# A nanobody against the chloroplast ribosomal protein uS8c

The target is the small ribosomal subunit protein uS8c from the green alga Nephroselmis olivacea, and the chain used here may be only one domain of it. Proteins of the uS8 family bind ribosomal RNA in the small subunit. The binder is a nanobody, a single antibody domain that contacts its target mainly through three loops, CDR1 to CDR3. Everything said here about structure and binding is computed; none of it has been measured in a laboratory. Residues are numbered sequentially along each chain shown.

Target sequence: MIQDTIADMLTRIRNANAMRIYTVCMPMTSVAREIAVILETEGWIDSWKEASVNSLILRLKYRGAKQQPILTGLRRVSRSGCRVYVSAKEVPKVLGGMGTAIISTSKGIMTDREARNHRLGGEVICLIW

Starting nanobody: EVQLVESGGGLVQPGGSLRLSCAASGRTSSISRVGWFRQAPGQEREFVALIIFSGSRTDYSDSAKGRFTISRDNAKNTVYLQMNSLKPEDTGVYFCAAALNTPEMKIYWGQGTQVTVSS

Computed backbone of the complex, before any changes:
């Protein structure tokens, strides 16, 4: 299911971040790829690629010799049994706009800023900071 | 703890330029990103520009694109906002804000600097 895939992806990223692992592998799905594109574009990860065995590979970012994670917070919002939908005016801001919320809209998965610019509401997937 | 002090605001004619500075002190090594925000009288504080310290990533509001440039001087712990082609609608109090590289979701704000664009 889509929610199982999202939960798995977020858990793998969180675990890798905690262990300072640079490479995270997970099953490829269209939703996981769309999320990976946003993470890269917004500067939360270094890069992503599709591997030959229907796998998605992310390269995580760390700062300095102490390997401080760039992605410091990752919180799932909408989950099975407790979906969270917002109108365009209710789309959340993370850190006043310095973080990212991922929104699933009728036009696809996008950032909070993109959703507000297109005047789209949707399901709030996760918050990133 | 981080303290932020803005400077460089003032009165300028339409079409003019200003460079704002945001000097950081305290635990500056923990700063992961800095943003500029502005607030016109009677309006909500709005996002203007963002610089992410872990790379050369910058981002701008639609109103700032092409006119404003955010930059950083690591040696001076200072972030700048170069504002060109200023318009009366750019008038307001400009704040810098910092977020740390920690799981705590907290913003550190400066006191703000006034920018007035009028003929």
């Amino acid at each position: 299911m889509i929610q199982d895939t999202i939960a798995d992806m977020l858990t793998r990223i969180r675990n890798a971040n905690a262990m300072r692992i640079y490479t995270v592998c997970m099953p490829m799905t269209s939703v996981a790829r769309e999320i990976a594109v946003i993470l890269e574009t917004e500067g939360w990860i270094d890069s992503w690629k599709e591997a030959s065995v229907n796998s998605l590979i992310l390269r995580l970012k760390y700062r300095g010799a102490k390997q401080q994670p760039i992605l410091t917070g990752l919180r799932r919002v909408s989950r099975s049994g407790c979906r969270v939908y917002v109108s365009a005016k209710e789309v959340p801001k993370v850190l006043g706009g310095m973080g990212t919320a991922i929104i699933s809209t009728s036009k696809g998965i996008m950032t909070d800023r993109e959703a507000r610019n297109h005047r789209l509401g949707g399901e709030v997937i996760c918050l990133i900071w | 703890e981080v303290q932020l002090v803005e400077s460089g605001g003032g009165l300028v004619q339409p079409g003019g330029s200003l460079r704002l500075s945001c000097a950081a002190s305290g635990r500056t090594s923990s700063i992961s990103r800095v943003g500029w925000f502005r607030q016109a009288p009677g309006q909500e504080r709005e996002f203007v520009a963002l610089i992410i310290f872990s790379g050369s990533r910058t981002d701008y509001s639609d109103s700032a694109k092409g006119r404003f440039t955010i930059s950083r001087d690591n040696a001076k712990n200072t972030v700048y906002l170069q504002m060109n082609s200023l318009k009366p609608e750019d008038t307001g109090v400009y704040f810098c804000a910092a977020a740390l590289n920690t799981p705590e979701m907290k913003i550190y704000w400066g006191q703000g600097t006034q920018v007035t664009v009028s003929s």

## The site and the starting interface

The site is mixed in character. The target offers greasy side chains (W44, I70, V94, L95, M98 and W129), basic ones (K61, R63 and R113), acidic ones (E40 and E42), and loop backbone that is open to hydrogen bonding.

In the starting model, the binder's CDR1 lies near target R63, where S29 and I31 use their backbones to hydrogen-bond. R33 packs on W44 and M98. In CDR2, L50 packs on M98, S54 on I70, and R57 and D59 face the T41, E42 and R113 region. CDR3 runs along the target from M98 to T72 and W129, through A97, N101, T102, P103, M105 and I107. This is the first baseline.

## P103G

The first design changes P103, in CDR3, to glycine. Its predicted binding is essentially unchanged, so the baseline stays as it is. P103 hydrogen-bonds to target W129 through its backbone, and G103 does the same. The neighboring T102 loses its backbone hydrogen bond to T72 in this model, at no clear predicted cost. Because the contact at 103 comes from the backbone, the proline side chain probably contributes little.

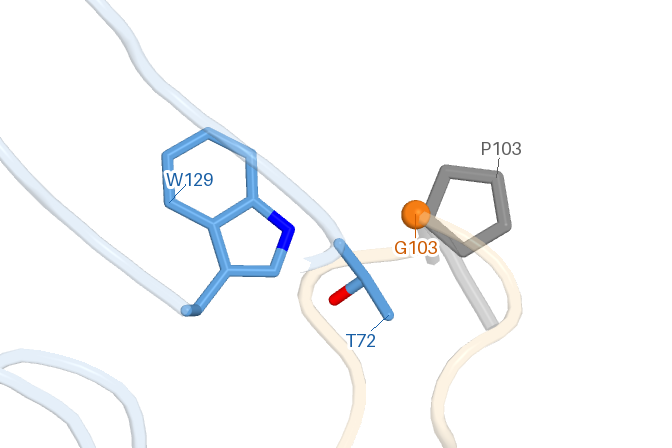
Close-up of P103G, old side chain gray and new one orange, with target residues T72 and W129 in blue. These views use one predicted model apiece and draw its polar contacts as dashes; some don't hold up in repeat predictions, and the text doesn't count them.

## A97D

This design changes A97, at the start of CDR3, to aspartate. It is predicted to bind far more weakly, and the baseline is kept. A97 is a small nonpolar residue packed on target M98. With D97, the model does not settle on a placement that can be trusted, so there are no new contacts to interpret. A likely reason for the drop is that a charged side chain is a poor match for the greasy surface of M98.

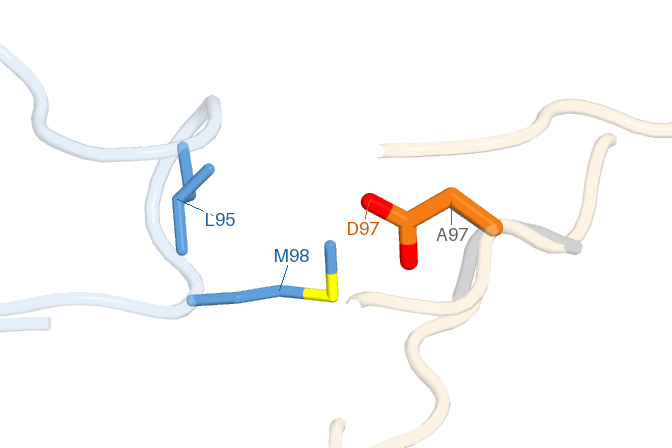
Close-up of A97D, with the variant laid onto the earlier design's pose and target residues L95 and M98 shown.

## S54T

Here S54, in CDR2, becomes threonine. The calculation sees no real difference, and serine stays in the baseline. S54 packs on target I70, and T54 makes the same contact. Threonine adds only a methyl group to serine and keeps the hydroxyl, so a small effect is unsurprising.

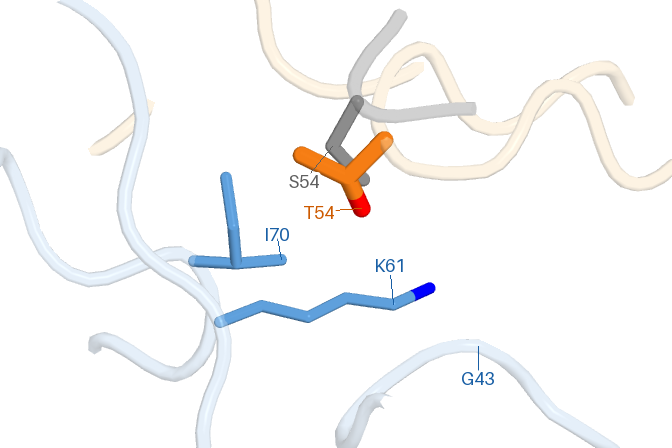
Close-up of S54T, with target residues G43, K61 and I70 shown.

## N101P

This design puts proline in place of N101, in the middle of CDR3. Predicted binding is weaker, and the change is dropped. The N101 side chain hydrogen-bonds to the backbone of target P69 and also packs on T72. P101 keeps only light contact with Q68, P69 and T72. Other parts of the binder pick up contacts, including R33 with the backbone of E42, but they do not make up the difference. Proline's side chain cannot hydrogen-bond, which plausibly accounts for much of the loss.

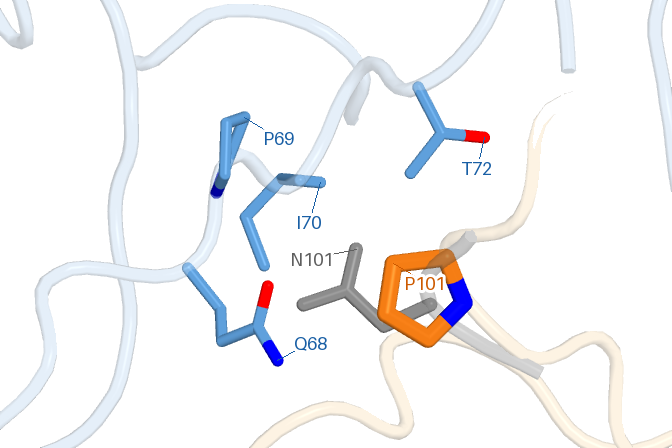
Close-up of N101P, with target residues Q68, P69, I70 and T72 shown.

## S32T

S32, in CDR1, is changed to threonine. The design is expected to bind about as well as the baseline, which is left alone. Serine has only slight contact with target R63, and so does threonine. N101 shifts its packing from T72 to Q68, with no visible effect on the prediction. A side chain this lightly engaged probably has little influence either way.

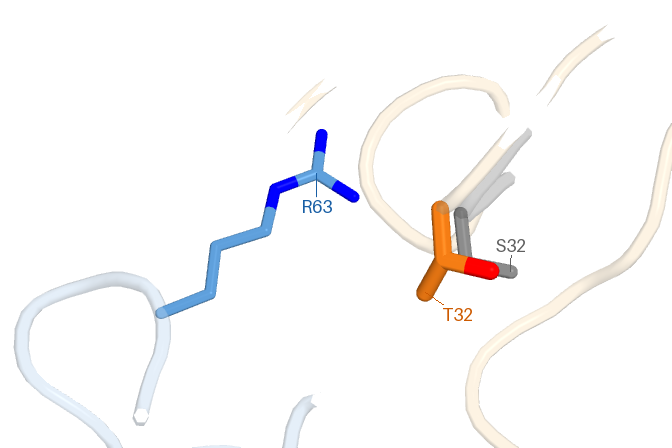
Close-up of S32T, with target residue R63 shown.

## M105P

This design changes M105, late in CDR3, to proline. It is disfavored by the calculation, and methionine stays. M105 packs on target V94, L95 and W129; P105 still packs on L95 and W129 but no longer on V94. D59 and A99 gain packing elsewhere, yet the design is still predicted to be weaker. Proline is shorter and more rigid than methionine, and that may be why it suits this spot less well.

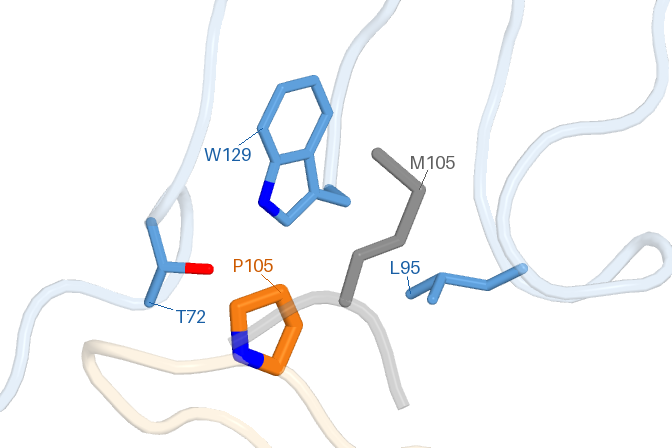
Close-up of M105P, with the old binder laid onto the new pose and target residues T72, L95 and W129 shown.

## M105Q

The same residue, M105, now becomes glutamine. This design is predicted to bind more tightly, and Q105 is carried forward into the baseline. Like P105, Q105 packs on target L95 and W129 but not V94, so the V94 contact does not seem to decide the matter. Glutamine is close to methionine in length and flexibility but is polar, which may suit this partly exposed edge. R33 also changes partners, trading its packing on M98 for a hydrogen bond to the backbone of E42, so the gain may not come from Q105 alone.

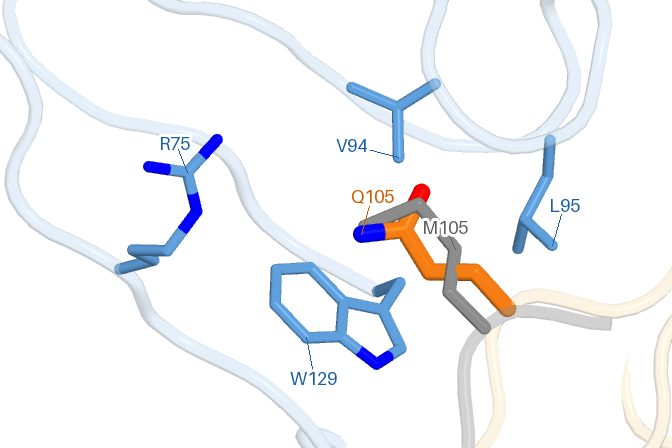
Close-up of M105Q, with target residues R75, V94, L95 and W129 shown.

## R57L

In CDR2, R57 is replaced by leucine. The model expects this to hurt, and arginine is retained. The R57 side chain hydrogen-bonds to the backbone of target T41 and packs on that residue. L57 only grazes E40, T41, E42 and G43. Leucine has neither the charge nor the hydrogen-bonding ability of arginine, a likely handicap beside two glutamates.

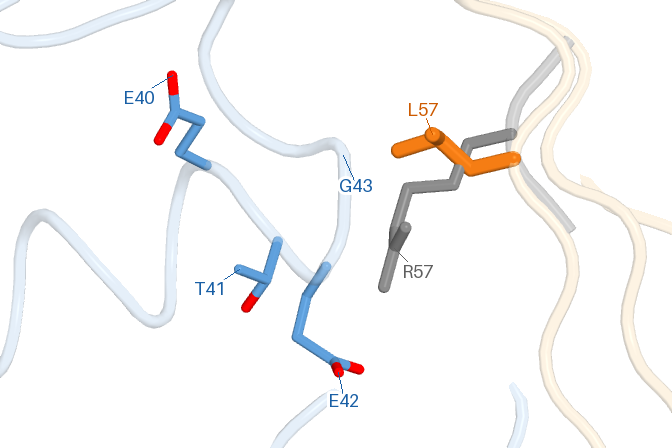
Close-up of R57L, with target residues E40, T41, E42 and G43 shown.

## T102K

This design changes T102, in CDR3, to lysine. Its predicted binding is weaker, and the baseline keeps threonine. The listed contact is the same before and after: a hydrogen bond from the binder's backbone to target T72. R33 even regains packing on M98. The contacts therefore do not explain the result. One possibility is charge, since the target has two arginines, R75 and R76, close to T72 in sequence.

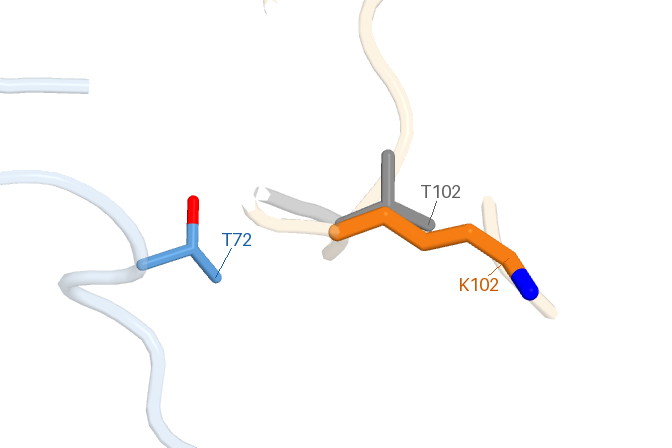
Close-up of T102K, with target residue T72 shown.

## T102E

Now T102 becomes glutamate. The design is favored by the calculation, and E102 joins Q105 in the baseline. The backbone hydrogen bond to T72 is again unchanged, and N101 adds a backbone hydrogen bond to Q68. No direct contact from the glutamate side chain is listed. Even so, a negative charge doing better than a positive one fits the idea of a basic neighborhood.

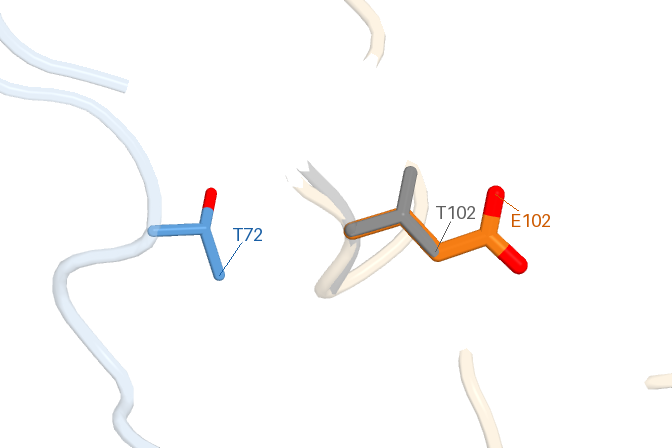
Close-up of T102E, with target residue T72 shown.

## E102D

This design shortens E102 to aspartate. It is less likely to bind well, by the model, and glutamate stays. The charge is the same, and so is the backbone hydrogen bond to T72, so neither explains the drop. The remaining difference is length: aspartate is one carbon shorter, and its charge may sit less favorably.

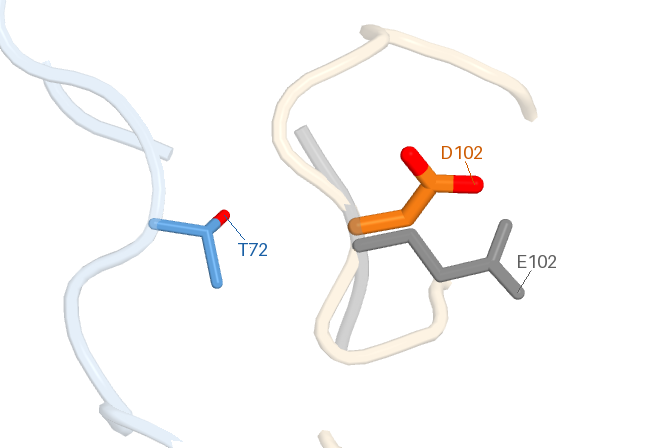
Close-up of E102D, with target residue T72 shown.

## S30E

In CDR1, S30 is changed to glutamate. Predicted binding holds level, and serine stays. Both side chains touch target R63 only lightly. Elsewhere, D59 packs on R113 and D62 hydrogen-bonds to N117, again without a clear benefit. An acidic residue near an arginine might be expected to help, but no salt bridge appears in the model.

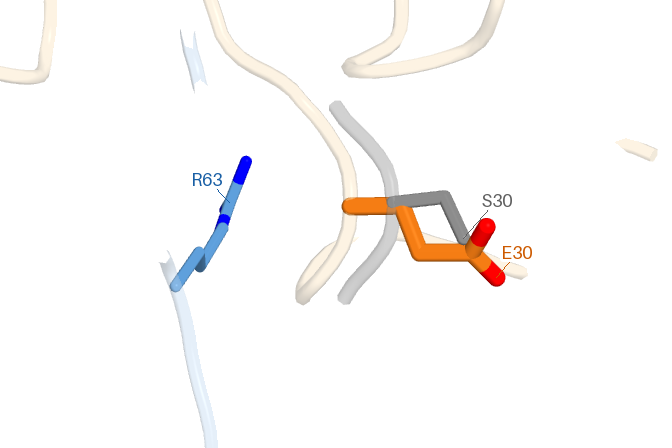
Close-up of S30E, with target residue R63 shown.

## I107L

I107, at the end of CDR3, becomes leucine. The design is predicted to bind more weakly, and isoleucine is kept. I107 packs on target L95 and M98, whereas L107 reaches only L95. A97 loses its packing on M98 as well. The two side chains are equally greasy and equal in size, so the difference probably lies in their shape.

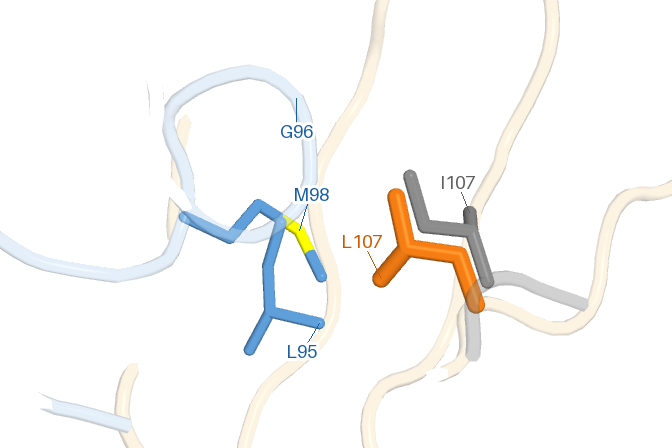
Close-up of I107L, with target residues L95, G96 and M98 shown.

## G55N

This design changes G55, in CDR2, to asparagine. Predicted binding is stronger, and N55 is carried forward alongside Q105 and E102. G55 has no steady contact with the target, while the N55 side chain hydrogen-bonds to the backbone of E40 and T41. R33 regains packing on M98, and I52 packs on E42. R57 gives up its hydrogen bond to T41 in the process. The likeliest reason for the gain is that a polar side chain now meets open backbone where there was none before.

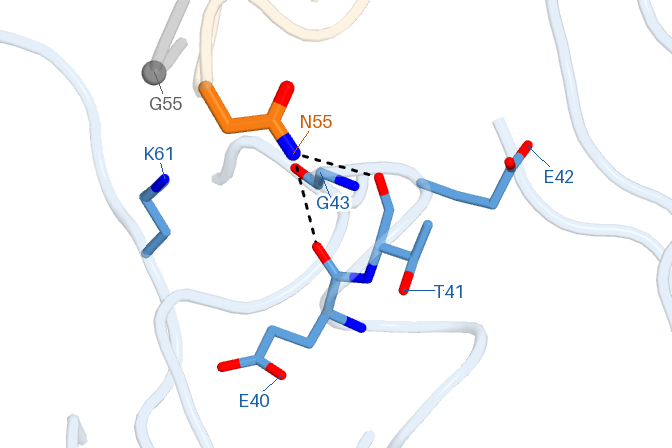
Close-up of G55N, with target residues E40, T41, E42, G43 and K61 shown.

## N55Y

The new N55 is changed to tyrosine. This design is predicted to bind far more weakly, and asparagine stays. Y55 is hardly idle: it packs on target G43, I45, D46 and K61 and hydrogen-bonds to the backbone of I45 and D46. But the bonds to E40 and T41 are gone, along with R33's packing on M98 and I52's on E42. Tyrosine's bulk may disturb the surrounding fit, although the contacts do not fully explain so large a drop.

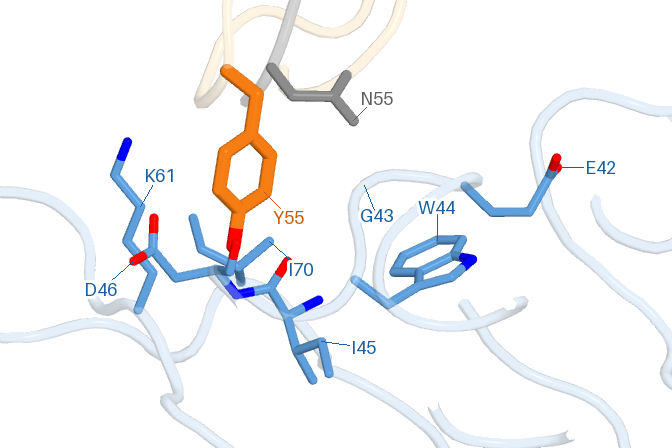
Close-up of N55Y, with target residues E42, G43, W44, I45, D46, K61 and I70 shown.

## The final design

The best design overall carries M105Q, T102E and G55N, and is predicted to bind far more tightly than the starting nanobody. The model is confident about its interface, though whether it really binds is unknown.

Final nanobody: EVQLVESGGGLVQPGGSLRLSCAASGRTSSISRVGWFRQAPGQEREFVALIIFSNSRTDYSDSAKGRFTISRDNAKNTVYLQMNSLKPEDTGVYFCAAALNEPEQKIYWGQGTQVTVSS

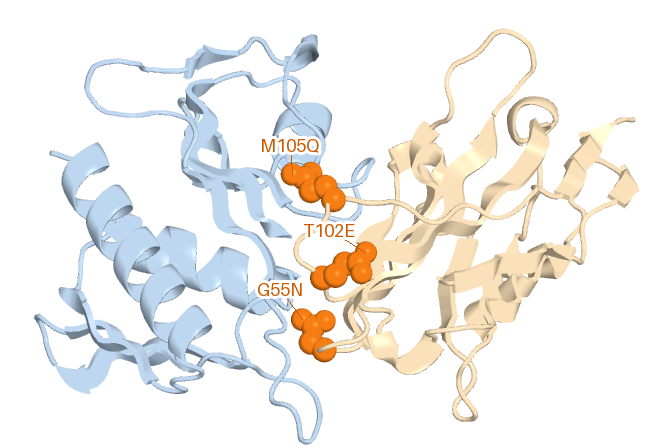
The whole final complex, target pale blue and binder pale orange, with the side chains that differ from the start as orange spheres.

## What this target wants from a binder

The predictions favor a small or well-shaped nonpolar surface against the target's L95 and M98. At 97, alanine fits and aspartate is strongly disfavored; at 107, isoleucine is preferred to leucine.

At 105, beside L95 and W129, the predictions favor a long, flexible side chain. Glutamine does better than methionine, and proline does worse.

Around E40 to G43, they favor polar groups that can reach the backbone. Asparagine at 55 is better than glycine and much better than bulky tyrosine. Arginine at 57 is preferred to leucine, though its hydrogen bond to T41 seems dispensable once N55 is present.

Near P69 and T72, asparagine at 101 is preferred to proline. At 102, glutamate beats threonine, lysine and aspartate, so both negative charge and length seem to matter, though the contacts do not show why.

Positions 30, 32, 54 and 103 tolerated the single change tried at each, so they look like less rewarding places to seek gains. The things to avoid are charge against M98, proline at 101 or 105, and bulk at 55.